Client: The target is a DUF1797 domain-containing protein: MIHSELQRILRRLDAMAEDTHGDLQQRTFSAYGIQVCTVTYRQSTGEFTLEQFQPAAQLTFDSLDLTAIEVYRCLYEFKNSF

The starting antibody Fv, numbered sequentially along its heavy (H:) and light (L:) chains, is: VH: QVQLQESGPGLVKPSETLSLTCTVSGGSVNSLYIYWGWIRQPPGKGLEWIGSIFAAVPAYYNPSLKSRVTISVDTSKNQFSLKMNSMTAADTAVYYCARSYLSFVTGVIPRSIHYFDYWGQGTLVTVSS VL: QSALTQPPSVSGAPGQRVAISCTGSSANIGRVRGFHWYQQLPRTAPKLLIYGNDKRPSGVPDRFSGSQSGTSASLVITGLQPEDEADYFCQSSGSVRGVQVFGTGTKVTVL

Consultant: Every structure and outcome here is a computer prediction, not a laboratory measurement.

Client: Does H:Tyr35Arg reduce the binder's hold on the target?

Consultant: Yes, the predicted hold is greatly reduced. H:Tyr35, in CDR-H1, hydrogen-bonds to and rests against Asp65 on a target helix. Arginine offers a complementary charge, yet the mutant has no reliable modelled pose, suggesting that charge cannot replace the tyrosine's fit.

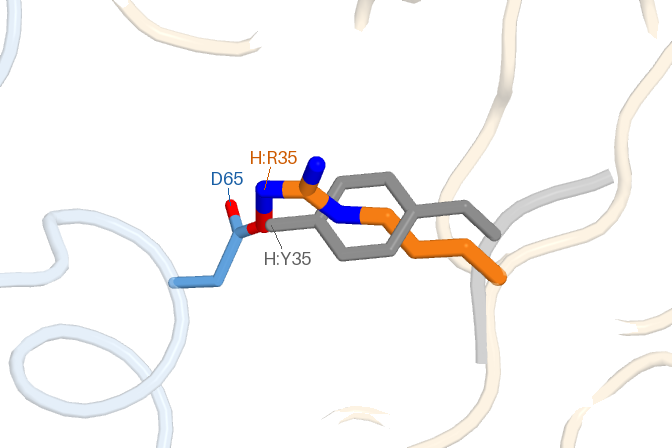
H:Tyr35Arg beside Asp65, with the old side chain gray, the new one orange and the target's residues blue. Here and below, any dashes link polar atoms that lie close in one sampled model; only those that persist from model to model count as bonds in the text.

Client: Tell me whether H:Tyr60Lys affects binding.

Consultant: It seems to: predicted binding weakens sharply. H:Tyr60, in CDR-H2, also packs against and hydrogen-bonds to the target's Asp65. With lysine, the placement of the binder becomes uncertain. A rigid ring probably positions its hydrogen-bonding group better than a flexible chain can.

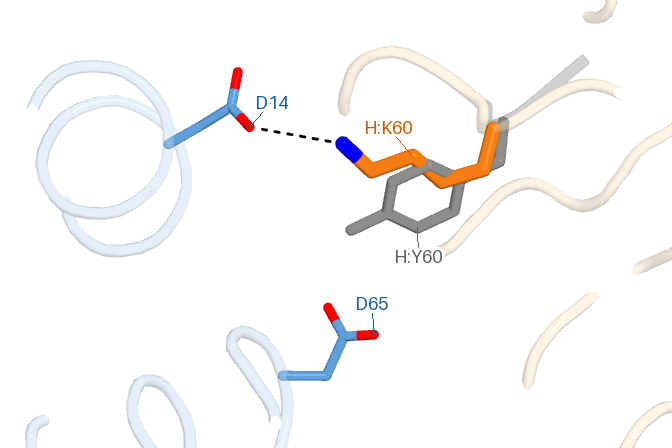
H:Tyr60Lys with the target's Asp14 and Asp65.

Client: Does the mutant with H:Asn30Ser and H:Arg111Lys bind less or more avidly than the starting design?

Consultant: About equally avidly, by prediction. In CDR-H1, H:Asn30 has no consistent contact, while serine makes a backbone hydrogen bond to the target's His3. In CDR-H3, H:Arg111 grazes the target's Glu47 and Asp62, and lysine grazes only Asp62. Neither change is kept.

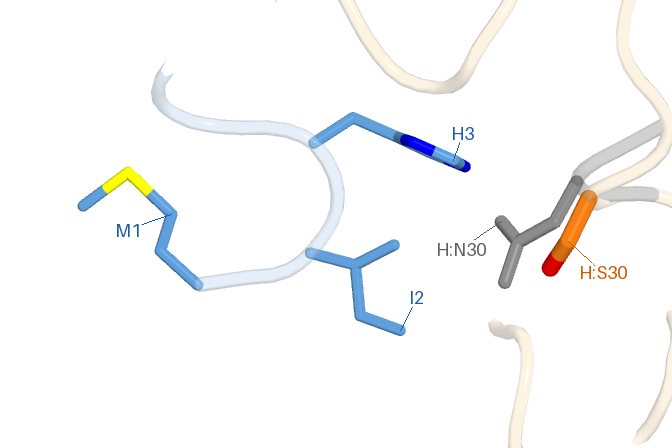
H:Asn30Ser with the target's Met1, Ile2 and His3.

Client: Is H:Leu32Lys with H:Tyr35Trp harmful or helpful?

Consultant: Very harmful, the prediction says, and no dependable pose emerges. H:Leu32, in CDR-H1, lies against the target's Ile69, a greasy partner ill suited to lysine. Tryptophan is bulkier than H:Tyr35 and lacks its hydroxyl for the target's Asp65. Either change could be responsible.

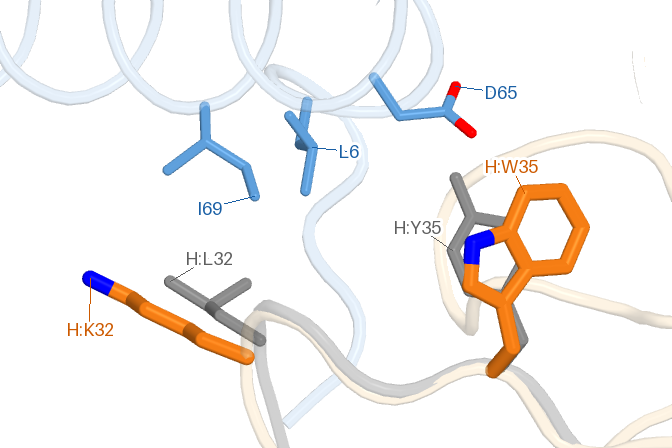
H:Leu32Lys and H:Tyr35Trp laid onto the earlier design's pose, with the target's Leu6, Asp65 and Ile69.

Client: Does H:Ser112Pro make the binder stick better?

Consultant: No, it makes predicted binding much worse, with no trustworthy pose. H:Ser112, in CDR-H3, hydrogen-bonds through both backbone and side chain to Asp62 in a target loop. Proline has neither a hydroxyl nor a backbone NH, so it plausibly breaks that grip.

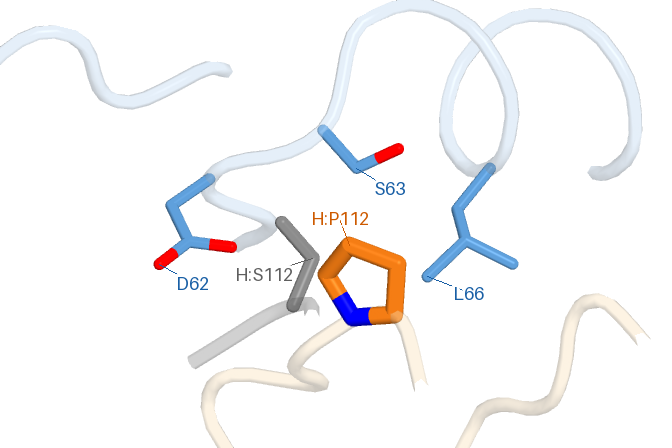
H:Ser112Pro with the target's Asp62, Ser63 and Leu66.

Client: With L:Arg33Lys, would the binder hold on more firmly?

Consultant: No, it is expected to hold about as firmly as before. L:Arg33, in CDR-L1, forms a salt bridge with the target's Asp62 and a hydrogen bond to its backbone. Lysine keeps only the latter, and L:Arg31 loses its bond to the backbone of the target's Thr45. The salt bridge looks dispensable, though the starting design remains the current lead.

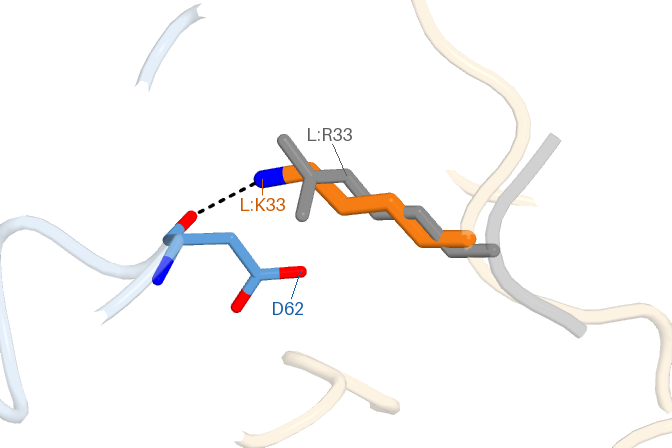
L:Arg33Lys with the target's Asp62.

Client: Do H:Phe54Ile and H:Ile109Leu together reduce the hold?

Consultant: Yes, the predicted hold is reduced, and the pose is uncertain. H:Phe54, in CDR-H2, spans the target's Leu10, Asp65 and Ile69, while H:Ile109, in CDR-H3, rests on its strand residues Glu47 and Thr60. Both replacements stay hydrophobic, so shape probably matters at one or both sites.

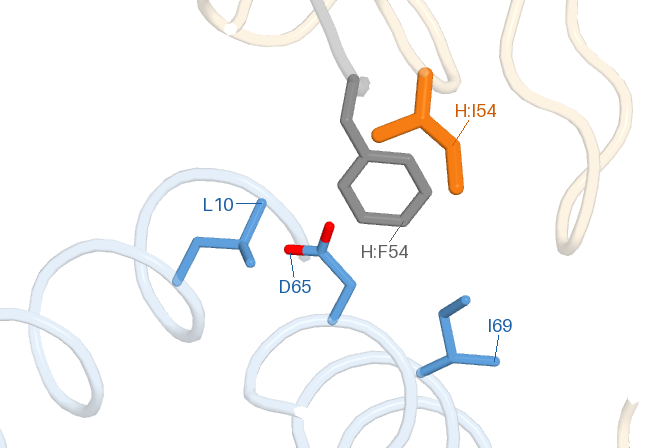
H:Phe54Ile with the target's Leu10, Asp65 and Ile69.

Client: Tell me whether H:Pro58Phe affects binding.

Consultant: It seems to: predicted binding improves greatly. H:Pro58, in CDR-H2, makes no lasting contact, whereas phenylalanine lies across Leu10, Arg11 and Asp14 on a target helix. The broad ring probably covers surface that proline cannot reach. H:Leu32 and H:Val57 also pick up the target's His3, and H:Tyr33 trades packing on its Leu66 for a hydrogen bond to Arg73. This mutant becomes the current lead.

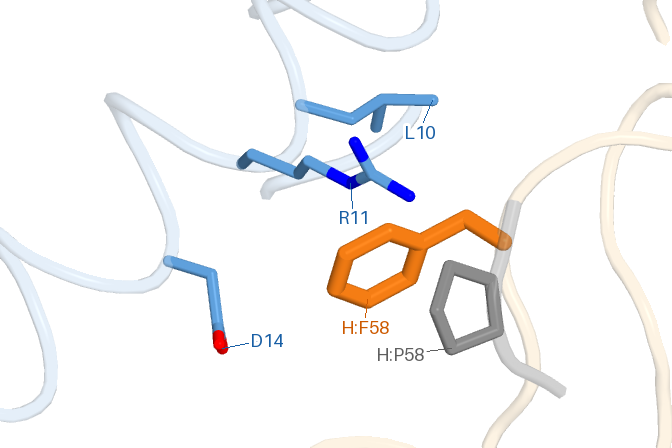
H:Pro58Phe with the target's Leu10, Arg11 and Asp14.

Client: Does the mutant with H:Tyr33Trp and H:Tyr35Arg bind less or more avidly than the current lead?

Consultant: Far less avidly, by prediction. In CDR-H1, H:Trp33 settles on the target's Leu66, giving up tyrosine's contacts with Ile69 and Arg73. H:Arg35 does form a salt bridge with the target's Asp65, but H:Leu102 stops packing on that aspartate. The arginine is suspect, given its earlier result alone, though the tryptophan may contribute.

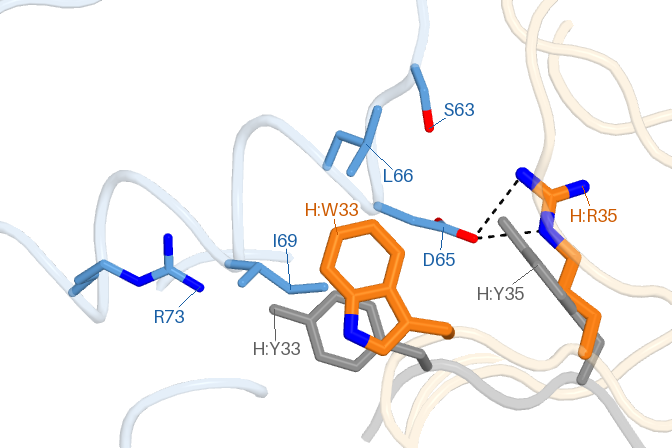
H:Tyr33Trp and H:Tyr35Arg with the target's Ser63, Asp65, Leu66, Ile69 and Arg73.

Client: Is H:Leu102Asp harmful or helpful?

Consultant: Strongly harmful in the model. H:Leu102, in CDR-H3, sits against the target's Asp65 and Leu66. Aspartate still touches Leu66 and adds a hydrogen bond to the target's Ser63, but brings a negative charge close to Asp65. Repulsion and the loss of a hydrophobic side chain likely outweigh the new bond.

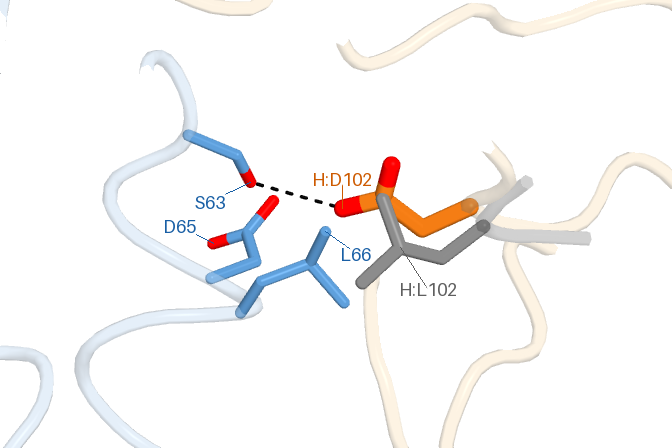
H:Leu102Asp with the target's Ser63, Asp65 and Leu66.

Client: Do H:Phe58Leu and H:Leu102Phe make the binder stick better?

Consultant: No, they make predicted binding worse. H:Leu58 keeps the target's Asp14 and reaches Leu64, but leaves Leu10 and Arg11 to H:Val57. H:Phe102 exchanges the target's Leu66 for Ile69, which H:Phe54 no longer touches, and H:Tyr33 loses its hydrogen bond. The reshuffled packing apparently fits less well, but neither change can be singled out.

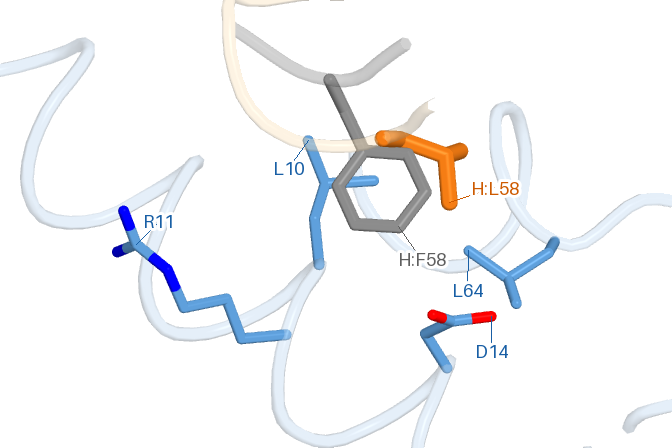
H:Phe58Leu with the target's Leu10, Arg11, Asp14 and Leu64.

Client: With H:Arg111Lys and L:Arg33Tyr, would it hold on more firmly?

Consultant: No, less firmly, according to the prediction. Position H:111 only brushes the target with either residue. L:Tyr33 merely skims the target's Asp62, losing the salt bridge, while L:Arg31 loses contacts with the target's Ser44 and Thr45, and H:Tyr33 its bond to Arg73. Since lysine at L:33 is tolerated without the bridge, lost charge or added bulk may matter more.

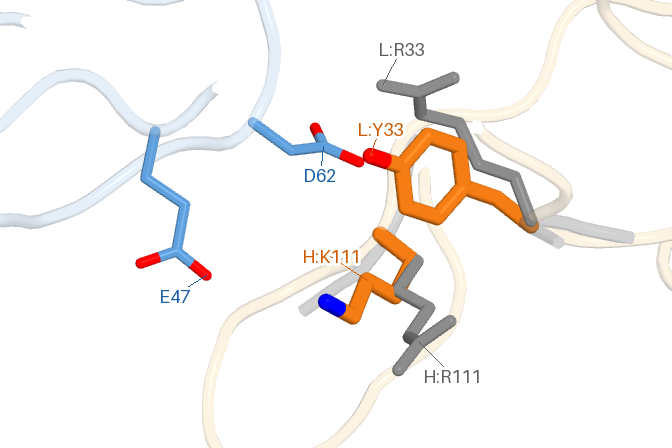
L:Arg33Tyr and H:Arg111Lys with the target's Glu47 and Asp62.

Client: Do H:Ala56Gly and H:Pro110Ile reduce the hold?

Consultant: No, the predicted hold becomes firmer. In CDR-H2, glycine gives up alanine's faint touch on the target's His3. In CDR-H3, H:Pro110 hardly meets the target's Asp62, but isoleucine forms backbone-to-backbone hydrogen bonds with Thr60 and Asp62 and packs on Phe61. Replacing proline frees a backbone NH, which plausibly helps the loop pair with the target's strand, although glycine may share the credit. H:Arg111 and L:Arg97 gain packing, and L:Arg33 loses its salt bridge. Both changes enter the current lead.

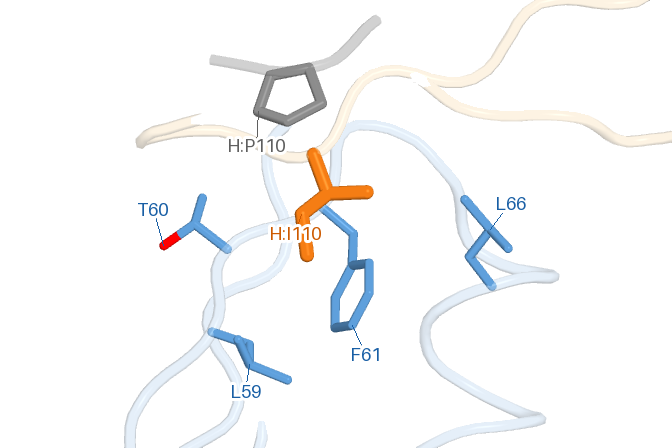
H:Pro110Ile with the target's Leu59, Thr60, Phe61 and Leu66.

Client: Tell me whether H:Ile109Val affects binding.

Consultant: It doesn't appear to in the model. Valine, smaller but similarly branched, preserves the packing on the target's Glu47 and Thr60 and adds Phe61. The L:Arg33 salt bridge returns without evident benefit. The current lead keeps isoleucine.

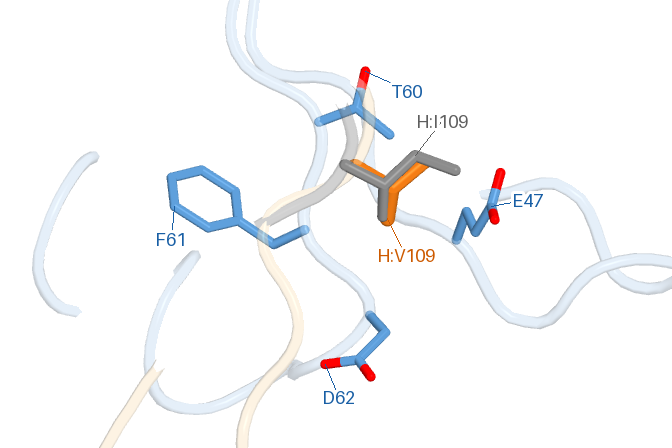
H:Ile109Val with the target's Glu47, Thr60, Phe61 and Asp62.

Client: Does the mutant with H:Asn30Val and H:Phe104His bind less or more avidly?

Consultant: About equally avidly, by prediction. H:Asn30 now touches the target's His3 and bonds to it through the backbone; valine retains the bond, which needs no particular side chain. In CDR-H3, histidine loses most of H:Phe104's contact with the target's Leu66, so that contact seems secondary. Neither change is adopted.

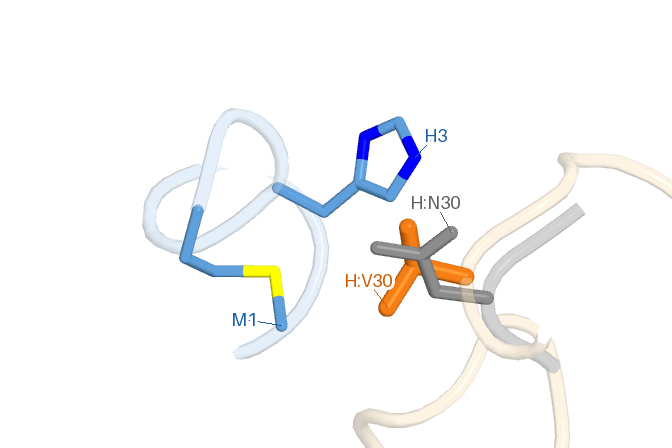
H:Asn30Val with the target's Met1 and His3.

Client: Is H:Tyr33Glu with H:Ala55Pro harmful or helpful?

Consultant: It is predicted to be very harmful. Glutamate turns the hydrogen bond with the target's Arg73 into a salt bridge, but abandons the ring's packing on Leu66 and Ile69. In CDR-H2, H:Ala55 lightly touches the target's His3 and Leu6, and proline only His3. Nearby, H:Phe54, H:Val57 and H:Phe58 each lose a contact, despite some new packing elsewhere. Lost hydrophobic cover, a distorted loop or both could explain it.

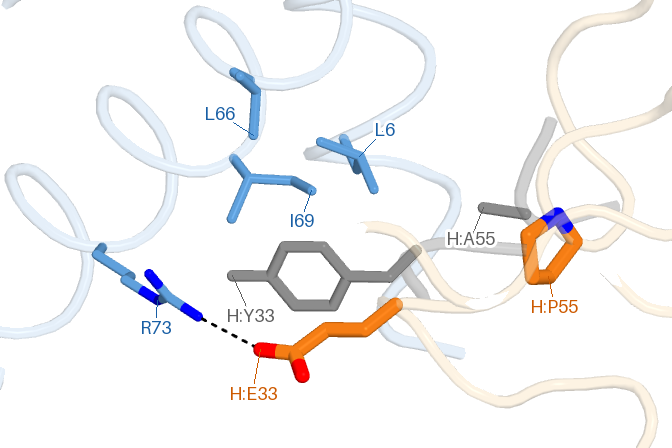
H:Tyr33Glu and H:Ala55Pro with the target's Leu6, Leu66, Ile69 and Arg73.

Client: Does H:Arg111Lys alone make the binder stick better?

Consultant: No, predicted binding stays roughly where it was, so the change is not kept. Both long, positive side chains lie against the target's Asp62. H:Ile110 gains the target's Leu59, while L:Arg97 loses Phe48. This tolerance points toward L:Arg33Tyr as the trouble in their earlier pairing, though that involves a different lead.

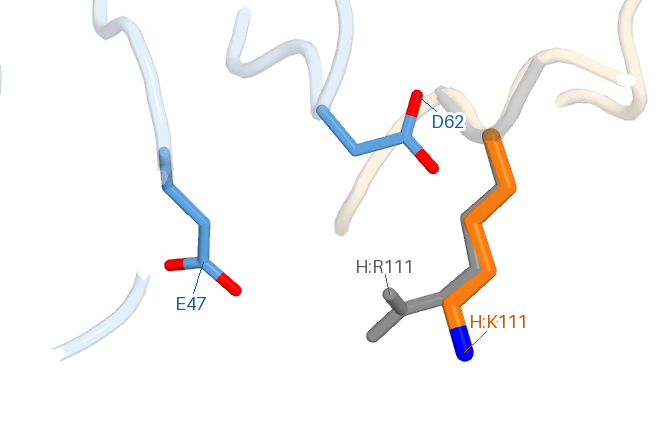
H:Arg111Lys with the target's Glu47 and Asp62.

Client: Which design comes out best?

Consultant: The one carrying H:Ala56Gly, H:Pro58Phe and H:Pro110Ile, which has a confidently modelled interface and is predicted to bind far better than the start: VH: QVQLQESGPGLVKPSETLSLTCTVSGGSVNSLYIYWGWIRQPPGKGLEWIGSIFAGVFAYYNPSLKSRVTISVDTSKNQFSLKMNSMTAADTAVYYCARSYLSFVTGVIIRSIHYFDYWGQGTLVTVSS VL: QSALTQPPSVSGAPGQRVAISCTGSSANIGRVRGFHWYQQLPRTAPKLLIYGNDKRPSGVPDRFSGSQSGTSASLVITGLQPEDEADYFCQSSGSVRGVQVFGTGTKVTVL

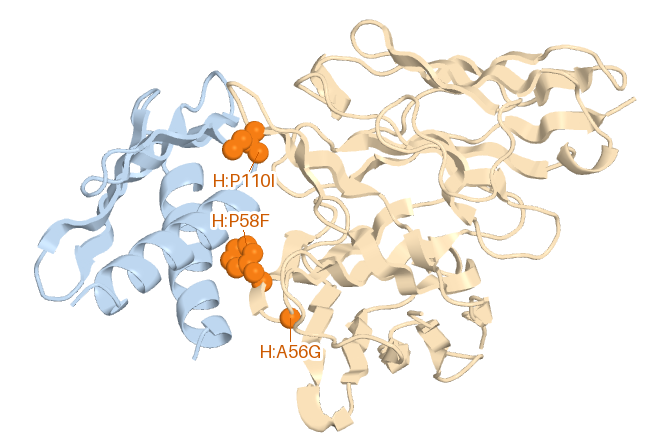
The whole final complex, with the target pale blue, the binder pale orange and side chains that differ from the start as orange spheres.

Client: What does this target want from a binder?

Consultant: On its helices, the predictions favor aromatic and hydrophobic cover: tyrosines at H:35 and H:60 bonding to Asp65, leucine at H:102 against Asp65 and Leu66, and phenylalanine at H:58 across Leu10, Arg11 and Asp14. They also support keeping H:Leu32, H:Tyr33 and H:Phe54, though these are only ever changed in pairs.

Along the target's Thr60 to Asp62, they favor a CDR-H3 that offers backbone hydrogen bonds, with a branched hydrophobic residue at H:109, isoleucine at H:110 (accompanied by H:Gly56) and serine at H:112. Arginine or lysine serves at H:111 and L:33, and H:30 and H:104 appear tolerant. L:Arg31 bonds to the target's Gln43 to Thr45 loop and L:Arg97 pairs with its Asp14 and Glu18, but their importance is untested.

The predictions argue against trading interface tyrosines for charged residues, even where a salt bridge results, against a negative charge beside the target's Asp65, and against proline where the backbone needs to donate a hydrogen bond.